The binder covers a largely helical surface of the bacterial fatty-acid oxidation protein subunit alpha, where an aromatic patch lies among glutamates and neighbouring loops offer exposed backbone. Everything said here about structure and binding is computed, not measured.

Target sequence: MAKLEQYRENIQKLLEEYAAFGRGDRQVETELIFDTTRDHYQIVHVGWQGDRRVYGCILHLDIKDGKIWLQHNGTENDIAQELVEMGVPKSDIVIGFHSPFKRQFTEYAIS

Starting 67-residue minibinder: GPEILRPVSVDATVEQLRKVSTEHLRANARFNRRVVERSRNDPISPARRARKQRQLDQVEAVLRARQ

Here is the predicted structure of the unmutated complex.
């Protein structure tokens, strides 16, 4: 399987697992948003708790120039480490929520 | 906090798990179980599966102690 297609599969599998966590009778929906053409992948919570609007991104990953960009991590787990454990080399992961300056001090790719 | 539960950190200690609500622990056990089952025959992700299995065992032990 080609590297890019493997990364797409890894991201979708990971996000499907996380999205299934809160499923049930809640007033808040968990939406998987997969654009496999442009390689944008999100989990979004959307709904209501009484009069309070619930809307937010839980996870956002992109593939850009052959690398996985972790743009947002709203979970308590190290998603980049989980990708490494699924076989993605650290040199193909960019911590997108860090500034380019901060990325220099990680083991991940700068860009 | 809010009723919107999310997976507990896989690195949580047993002491930390004992402070988590029963509802949250049950949801977390379902999540760990799903990850373990979907990766049972995946030769690429044994470390990820092993960490989720270890936490699942700990969560189940905490839940059993609450009965």
């Amino acid at each position: 399987m080609a590297k890019l297609e493997q990364y797409r599969e890894n991201i979708q599998k990971l996000l499907e697992e996380y999205a299934a966590f809160g499923r049930g009778d809640r007033q808040v929906e968990t939406e998987l948003i997969f654009d496999t053409t442009r390689d944008h992948y999100q989990i979004v919570h959307v709904g209501w708790q009484g009069d309070r609007r619930v809307y937010g991104c839980i996870l956002h990953l992109d593939i850009k120039d052959g690398k996985i960009w972790l743009q947002h991590n709203g979970t308590e787990n190290d998603i980049a480490q989980e990708l490494v454990e699924m076989g993605v080399p650290k040199s193909d992961i960019v911590i997108g929520f860090h500034s380019p300056f901060k990325r220099q001090f990680t083991e991940y790719a700068i860009s | 906090g809010p009723e919107i539960l999310r997976p507990v950190s896989v690195d949580a200690t047993v002491e930390q798990l004992r402070k988590v609500s029963t509802e949250h622990l049950r949801a977390n056990a379902r999540f760990n179980r799903r990850v373990v089952e979907r990766s049972r025959n995946d030769p690429i992700s044994p470390a990820r599966r092993a960490r989720k299995q270890r936490q699942l065992d700990q969560v189940e032990a905490v839940l059993r102690a609450r009965q």

Each mutant is made from the template, the best design so far, and is compared with it. Mutations are always in the binder.

Q: In the binder's opening loop, Leu5 grazes target Phe21, and Pro7 rests on target Tyr18 and Phe21. What does L5Y/P7Y do?

A: It ranks far worse, with no reliable placement on the target. Losing proline's compact, rigid ring may be responsible, though neither mutation is tested alone.

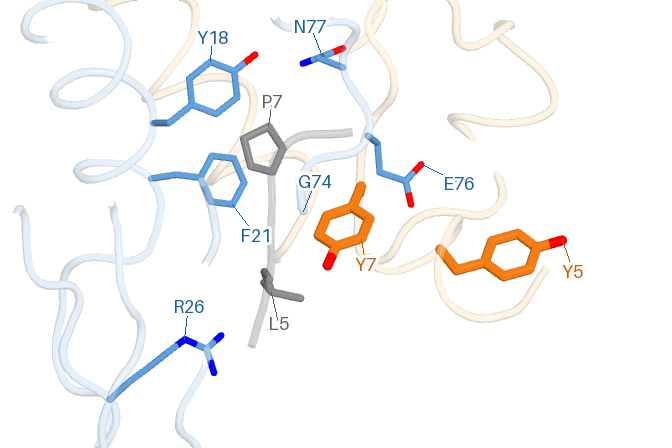
L5Y/P7Y is overlaid on the template pose near target Tyr18 and Phe21, with old side chains gray, new ones orange and target residues blue. Only one of the repeated predictions is pictured each time, with dashes for its possible hydrogen bonds; the text counts only contacts that most of the models share.

Q: Binder Ile4 leans on target Val28, and binder Pro7 on the aromatic patch. How does I4M/P7T fare?

A: Predicted affinity falls sharply, and the pose becomes uncertain. Threonine is small, so excess bulk at position 7 seems an incomplete explanation.

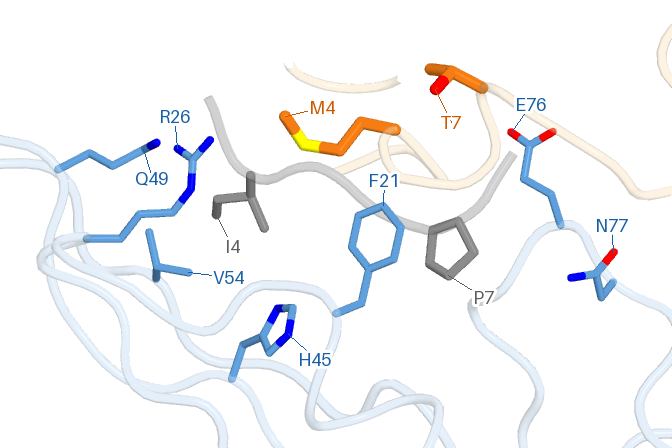
I4M/P7T is overlaid on the template pose near target Phe21, His45 and Val54.

Q: P7Y/H24Q replaces that same proline along with His24, which brushes target Phe21 from the binder's second helix. What follows?

A: The mutant comes out far behind in the prediction, without a trustworthy pose. Replacing Pro7 is the common thread, suggesting that its ring suits the aromatic patch.

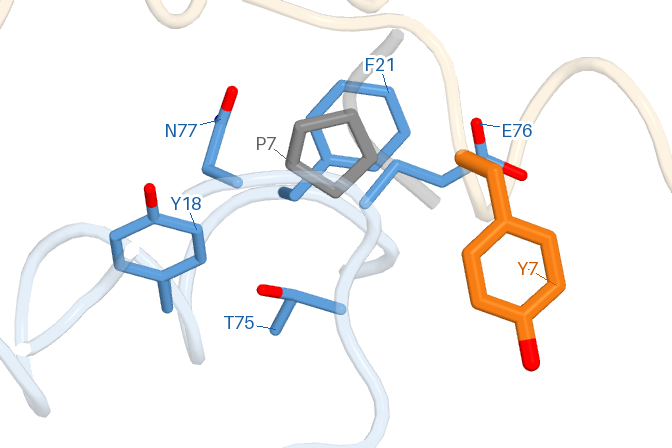
P7Y is overlaid on the template pose beside target Tyr18 and Phe21.

Q: In the binder's second helix, Phe31 lies against target Glu17, Tyr18 and Phe21, while Val35 meets Glu17. What about F31A/V35H?

A: It ranks far worse and cannot be placed with confidence. Alanine probably leaves empty the space that the phenyl ring fills, although histidine may also fit poorly.

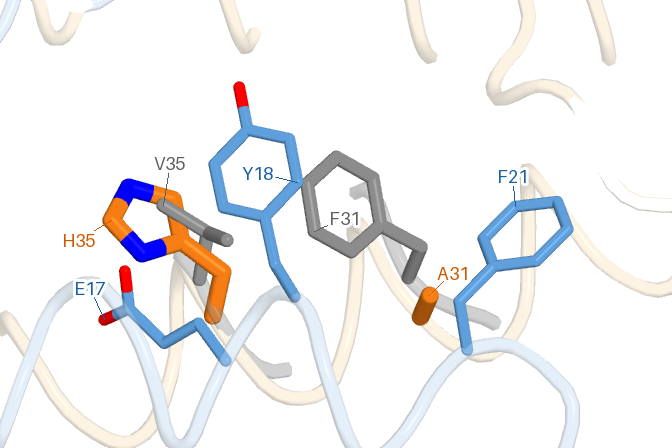
F31A/V35H is overlaid on the template pose beside target Glu17, Tyr18 and Phe21.

Q: Second-helix Arg34 touches target Ala20 and hydrogen-bonds to its backbone; third-helix Arg51 forms a salt bridge with target Glu85. What does R34Y/R51A bring?

A: A large fall in predicted affinity, with no dependable pose. Alanine cannot pair with glutamate, and tyrosine may miss the backbone bond, so either could contribute.

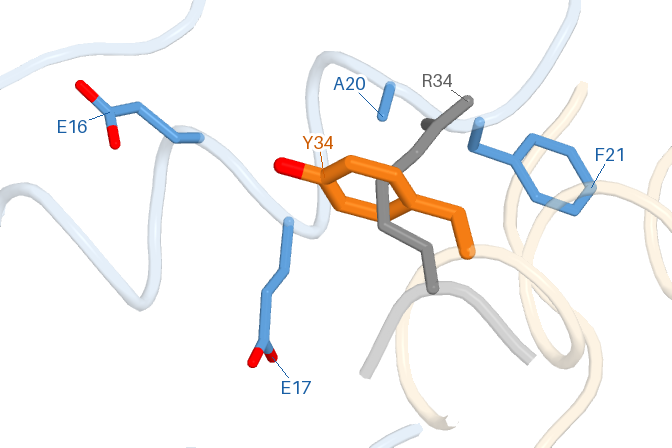
R34Y is shown with target Glu17, Ala20 and Phe21.

Q: In the binder's loops, Glu3 skims target Gln49 and Asp42 pairs with target Lys13. Does E3M/D42E matter?

A: It is expected to hurt greatly, and the placement is unresolved. Glutamate keeps the charge, so its extra length or the new methionine may be at fault.

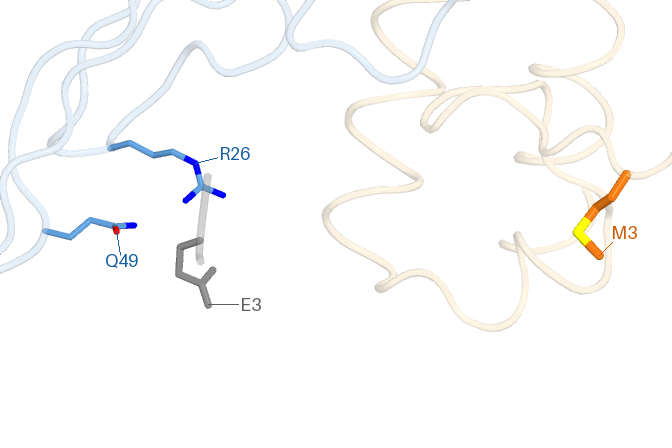
E3M is overlaid on the template pose near target Arg26 and Gln49.

Q: Target Phe21 is touched lightly by binder Leu5 and more fully by second-helix Asn28. Where does L5V/N28D land?

A: Far behind in the prediction, with no settled pose. A charge beside an aromatic face could be costly, as could a branched valine in the loop.

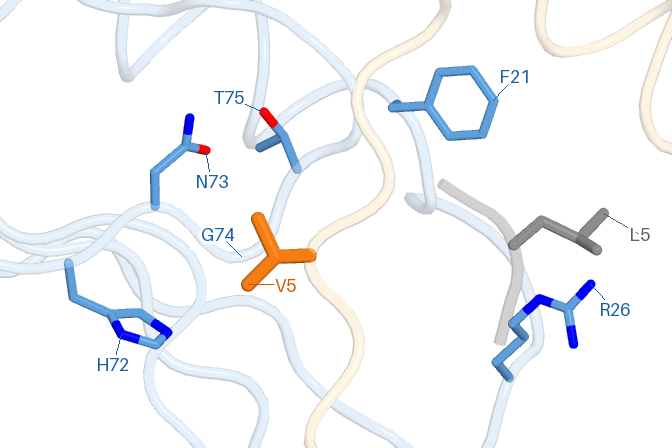
L5V is overlaid on the template pose near target Phe21 and Gly74.

Q: In the opening loop, Val8 grazes target Asn77 and Ser9 rests against target Glu76. What comes of V8I/S9N?

A: It ranks better and becomes the template. Binder Asn9 hydrogen-bonds to the backbone of target Glu76, while Ile8 only brushes Glu76 and Asn77. Elsewhere, binder Arg48 loses its packing against target Glu82 but keeps the salt bridge. The new hydrogen bond is a plausible benefit, though the mutations share the credit.

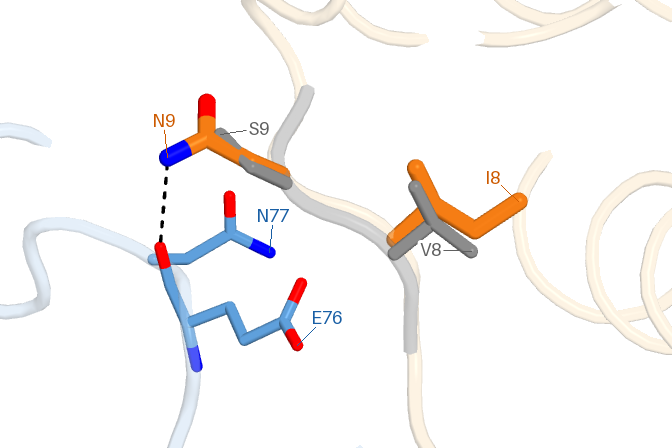
V8I/S9N is shown with target Glu76 and Asn77.

Q: Second-helix Ala27 sits on target Phe21, and binder Phe31 spans target Glu17, Tyr18 and Phe21. How does A27L/F31Y compare?

A: Predicted affinity falls. Leu27 adds contact with target Arg23, but Tyr31 loses target Tyr18, and binder Arg38 stops packing against Glu17. The added hydroxyl may shift the ring out of its seat.

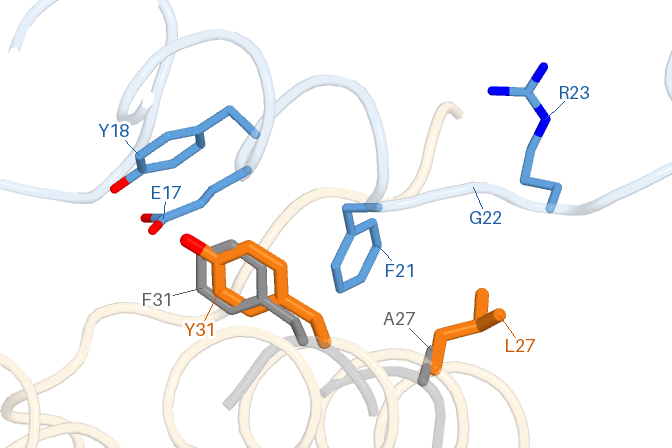
A27L/F31Y is shown with target Tyr18, Phe21 and Arg23.

Q: Second-helix Arg38 lies along target Lys13 and Glu17 and pairs with Glu16; binder loop residue Ser45 skims target Glu85 and Met86. What about R38K/S45Q?

A: This mutant ranks worse. Gln45 settles against target Met86, but Lys38 holds no lasting contact. Positive charge alone apparently does not secure a grip here.

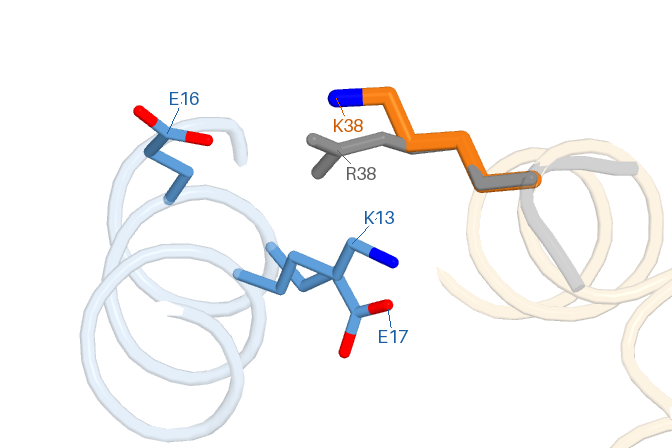
R38K is shown with target Lys13, Glu16 and Glu17.

Q: Third-helix Arg48 bridges target Glu17 and Glu82 while touching Glu85 and Met86, and binder Lys52 also pairs with Glu82. What does R48I/K52T do?

A: Predicted affinity drops steeply, and no reliable pose emerges. Neutral side chains probably leave this acidic cluster short of partners.

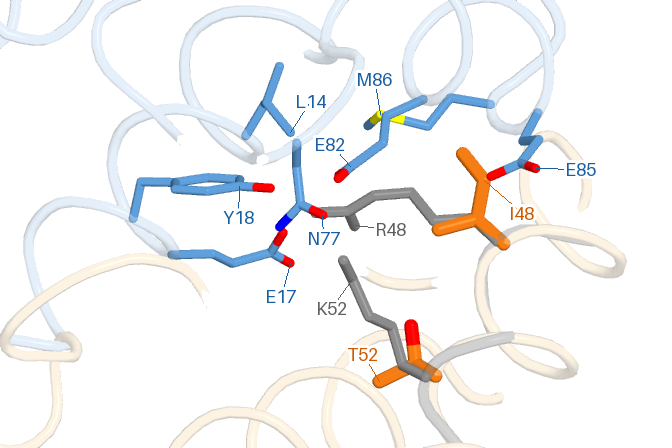
R48I/K52T is overlaid on the template pose near target Glu17, Glu82 and Glu85.

Q: Binder Arg38 and Asp42 form salt bridges with target Glu16 and Lys13, respectively. How does R38M/D42P fare?

A: It comes out far behind in the prediction. Met38 still lies along target Lys13 and Glu17, but both bridges vanish, Pro42 has no stable contact, and binder Arg48 leaves target Met86. New backbone-mediated hydrogen bonds, from binder Ile8 to target Asn77 and binder Ser45 to target Glu85, apparently cannot compensate.

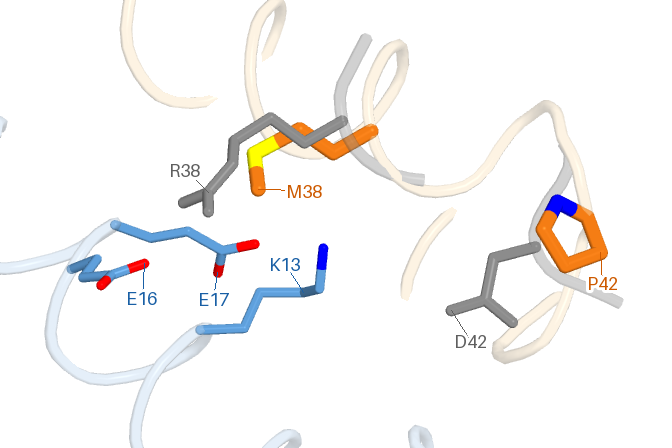
R38M/D42P is shown with target Lys13, Glu16 and Glu17.

Q: L5F/R48L replaces the leucine at the edge of target Phe21 and the arginine bridging target Glu17 and Glu82. What is the effect?

A: The pair is expected to hurt badly, leaving the pose in doubt. Leucine, like isoleucine, offers the glutamates no countercharge, which may explain the loss.

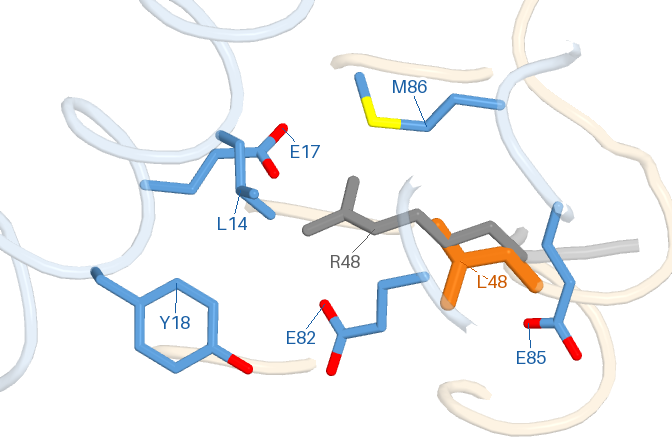
R48L is shown with target Glu17, Glu82 and Met86.

Q: And H24F/R48P, which changes that bridging arginine and the histidine brushing target Phe21?

A: It ranks far worse, again without a convincing placement. Proline removes the charge and may also distort the third helix.

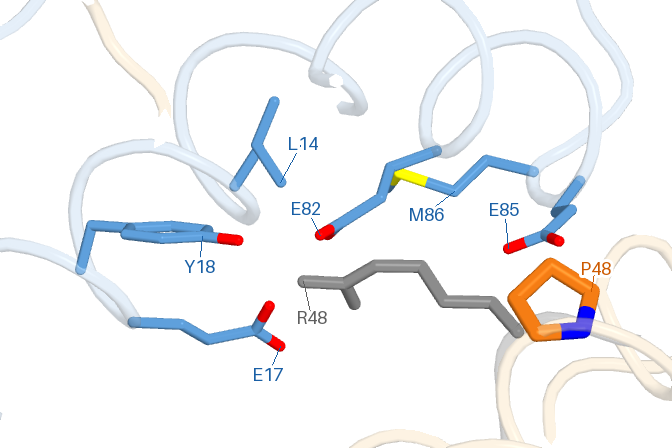
R48P is overlaid on the template pose near target Glu17, Glu82 and Met86.

Q: Binder Asn28 contacts target Phe21, and binder Arg38 reaches target Lys13, Glu16 and Glu17. What happens with N28V/R38Y?

A: Predicted affinity falls a long way. With no dependable pose, contacts cannot tell us why, although valine is often a poor fit in helices.

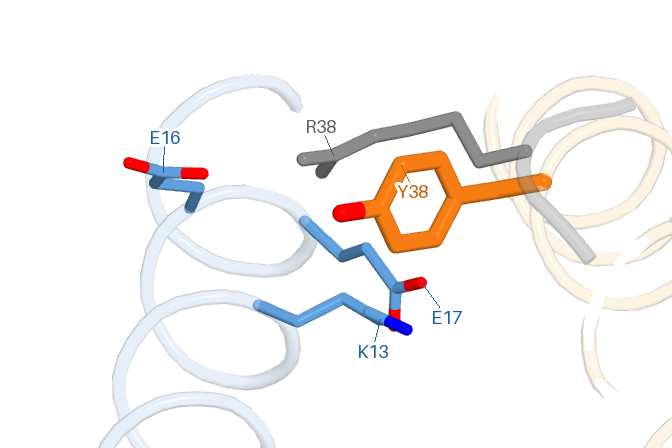
R38Y is shown with target Lys13, Glu16 and Glu17.

Q: Binder Arg38 pairs with target Glu16, and binder Arg48 with target Glu17 and Glu82. Where does R38L/R48K stand?

A: Far behind in the prediction. Lys48 keeps its salt bridges but loses target Met86, while Leu38 finds no steady partner. Lost contact at either position could account for the drop.

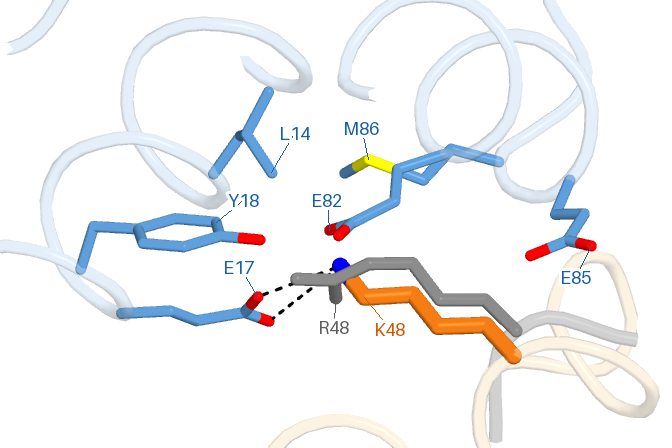
R48K is shown with target Glu17, Glu82, Glu85 and Met86.

Q: Binder Ala27 and Asn28 both rest on target Phe21. What does A27D/N28Q do?

A: Predicted affinity rises, and this mutant becomes the template. Asp27 touches target Gly22 as well as Phe21, whereas Gln28 only grazes Phe21. Broader contact at position 27 or glutamine's greater taste for helices may help, but the two cannot be separated.

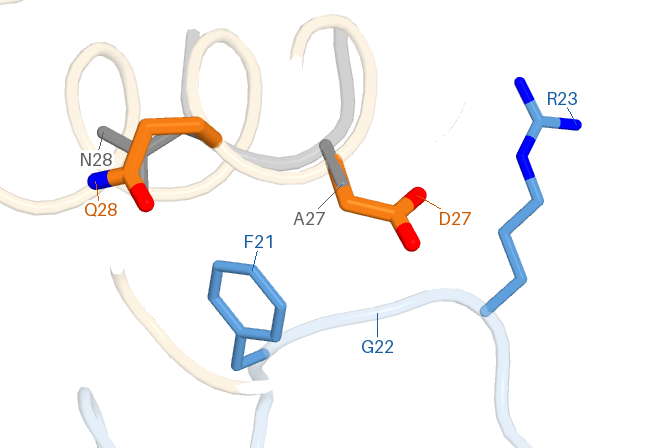
A27D/N28Q is shown with target Phe21, Gly22 and Arg23.

Q: Binder Arg38 now pairs with target Glu16 and Glu17 and makes a backbone hydrogen bond with Lys13; third-helix Ala47 touches target Glu85. What about R38S/A47V?

A: It ranks about the same, so the template stays. Ser38 keeps the backbone bond and hydrogen-bonds to target Glu17, and Val47 still meets Glu85. A small polar residue may therefore suffice at position 38, unless valine is masking a loss.

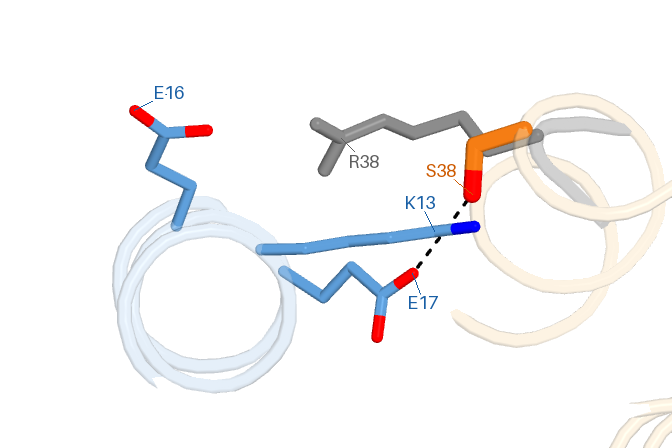
R38S is shown with target Lys13, Glu16 and Glu17.

The best design overall carries V8I/S9N/A27D/N28Q. It ranks far better than the start and has a confidently predicted interface.

Final sequence: GPEILRPINVDATVEQLRKVSTEHLRDQARFNRRVVERSRNDPISPARRARKQRQLDQVEAVLRARQ

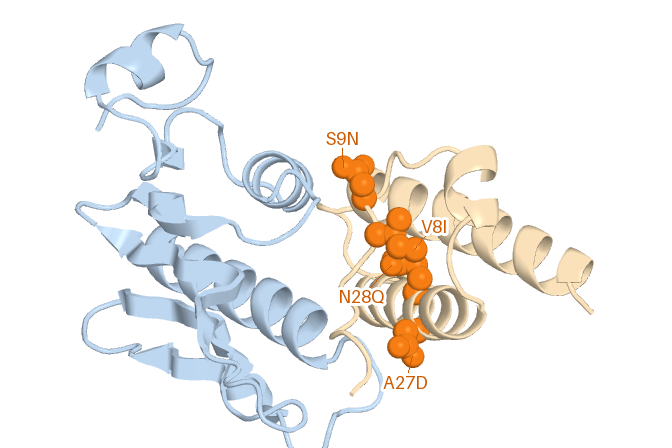
The final complex shows the target in pale blue and the binder in pale orange, with side chains that differ from the start as orange spheres.

What does this target want from a binder? At its Tyr18 and Phe21 patch, the predictions favor close-fitting nonpolar rings, binder Pro7 and Phe31, with Asp27 and Gln28 at the rim. Along the target loop holding Gly74, Glu76 and Asn77, they favor hydrogen bonds from binder Arg6, Asn9 and the Val10 backbone, with Ile8 alongside.

Facing target Glu17, Glu82 and Glu85, they favor long, positive side chains: binder Arg48, which also reaches target Met86, supported by Arg51 and Lys52. Binder Asp42 answers target Lys13, and position 38 does best with a polar contact to the nearby glutamates, from arginine or possibly serine.

The predictions argue against replacing binder Pro7, Phe31, Asp42 or Arg48, even conservatively, and against stripping positive charge from the third helix. Because every mutant carries paired mutations, these preferences for single positions remain inferences.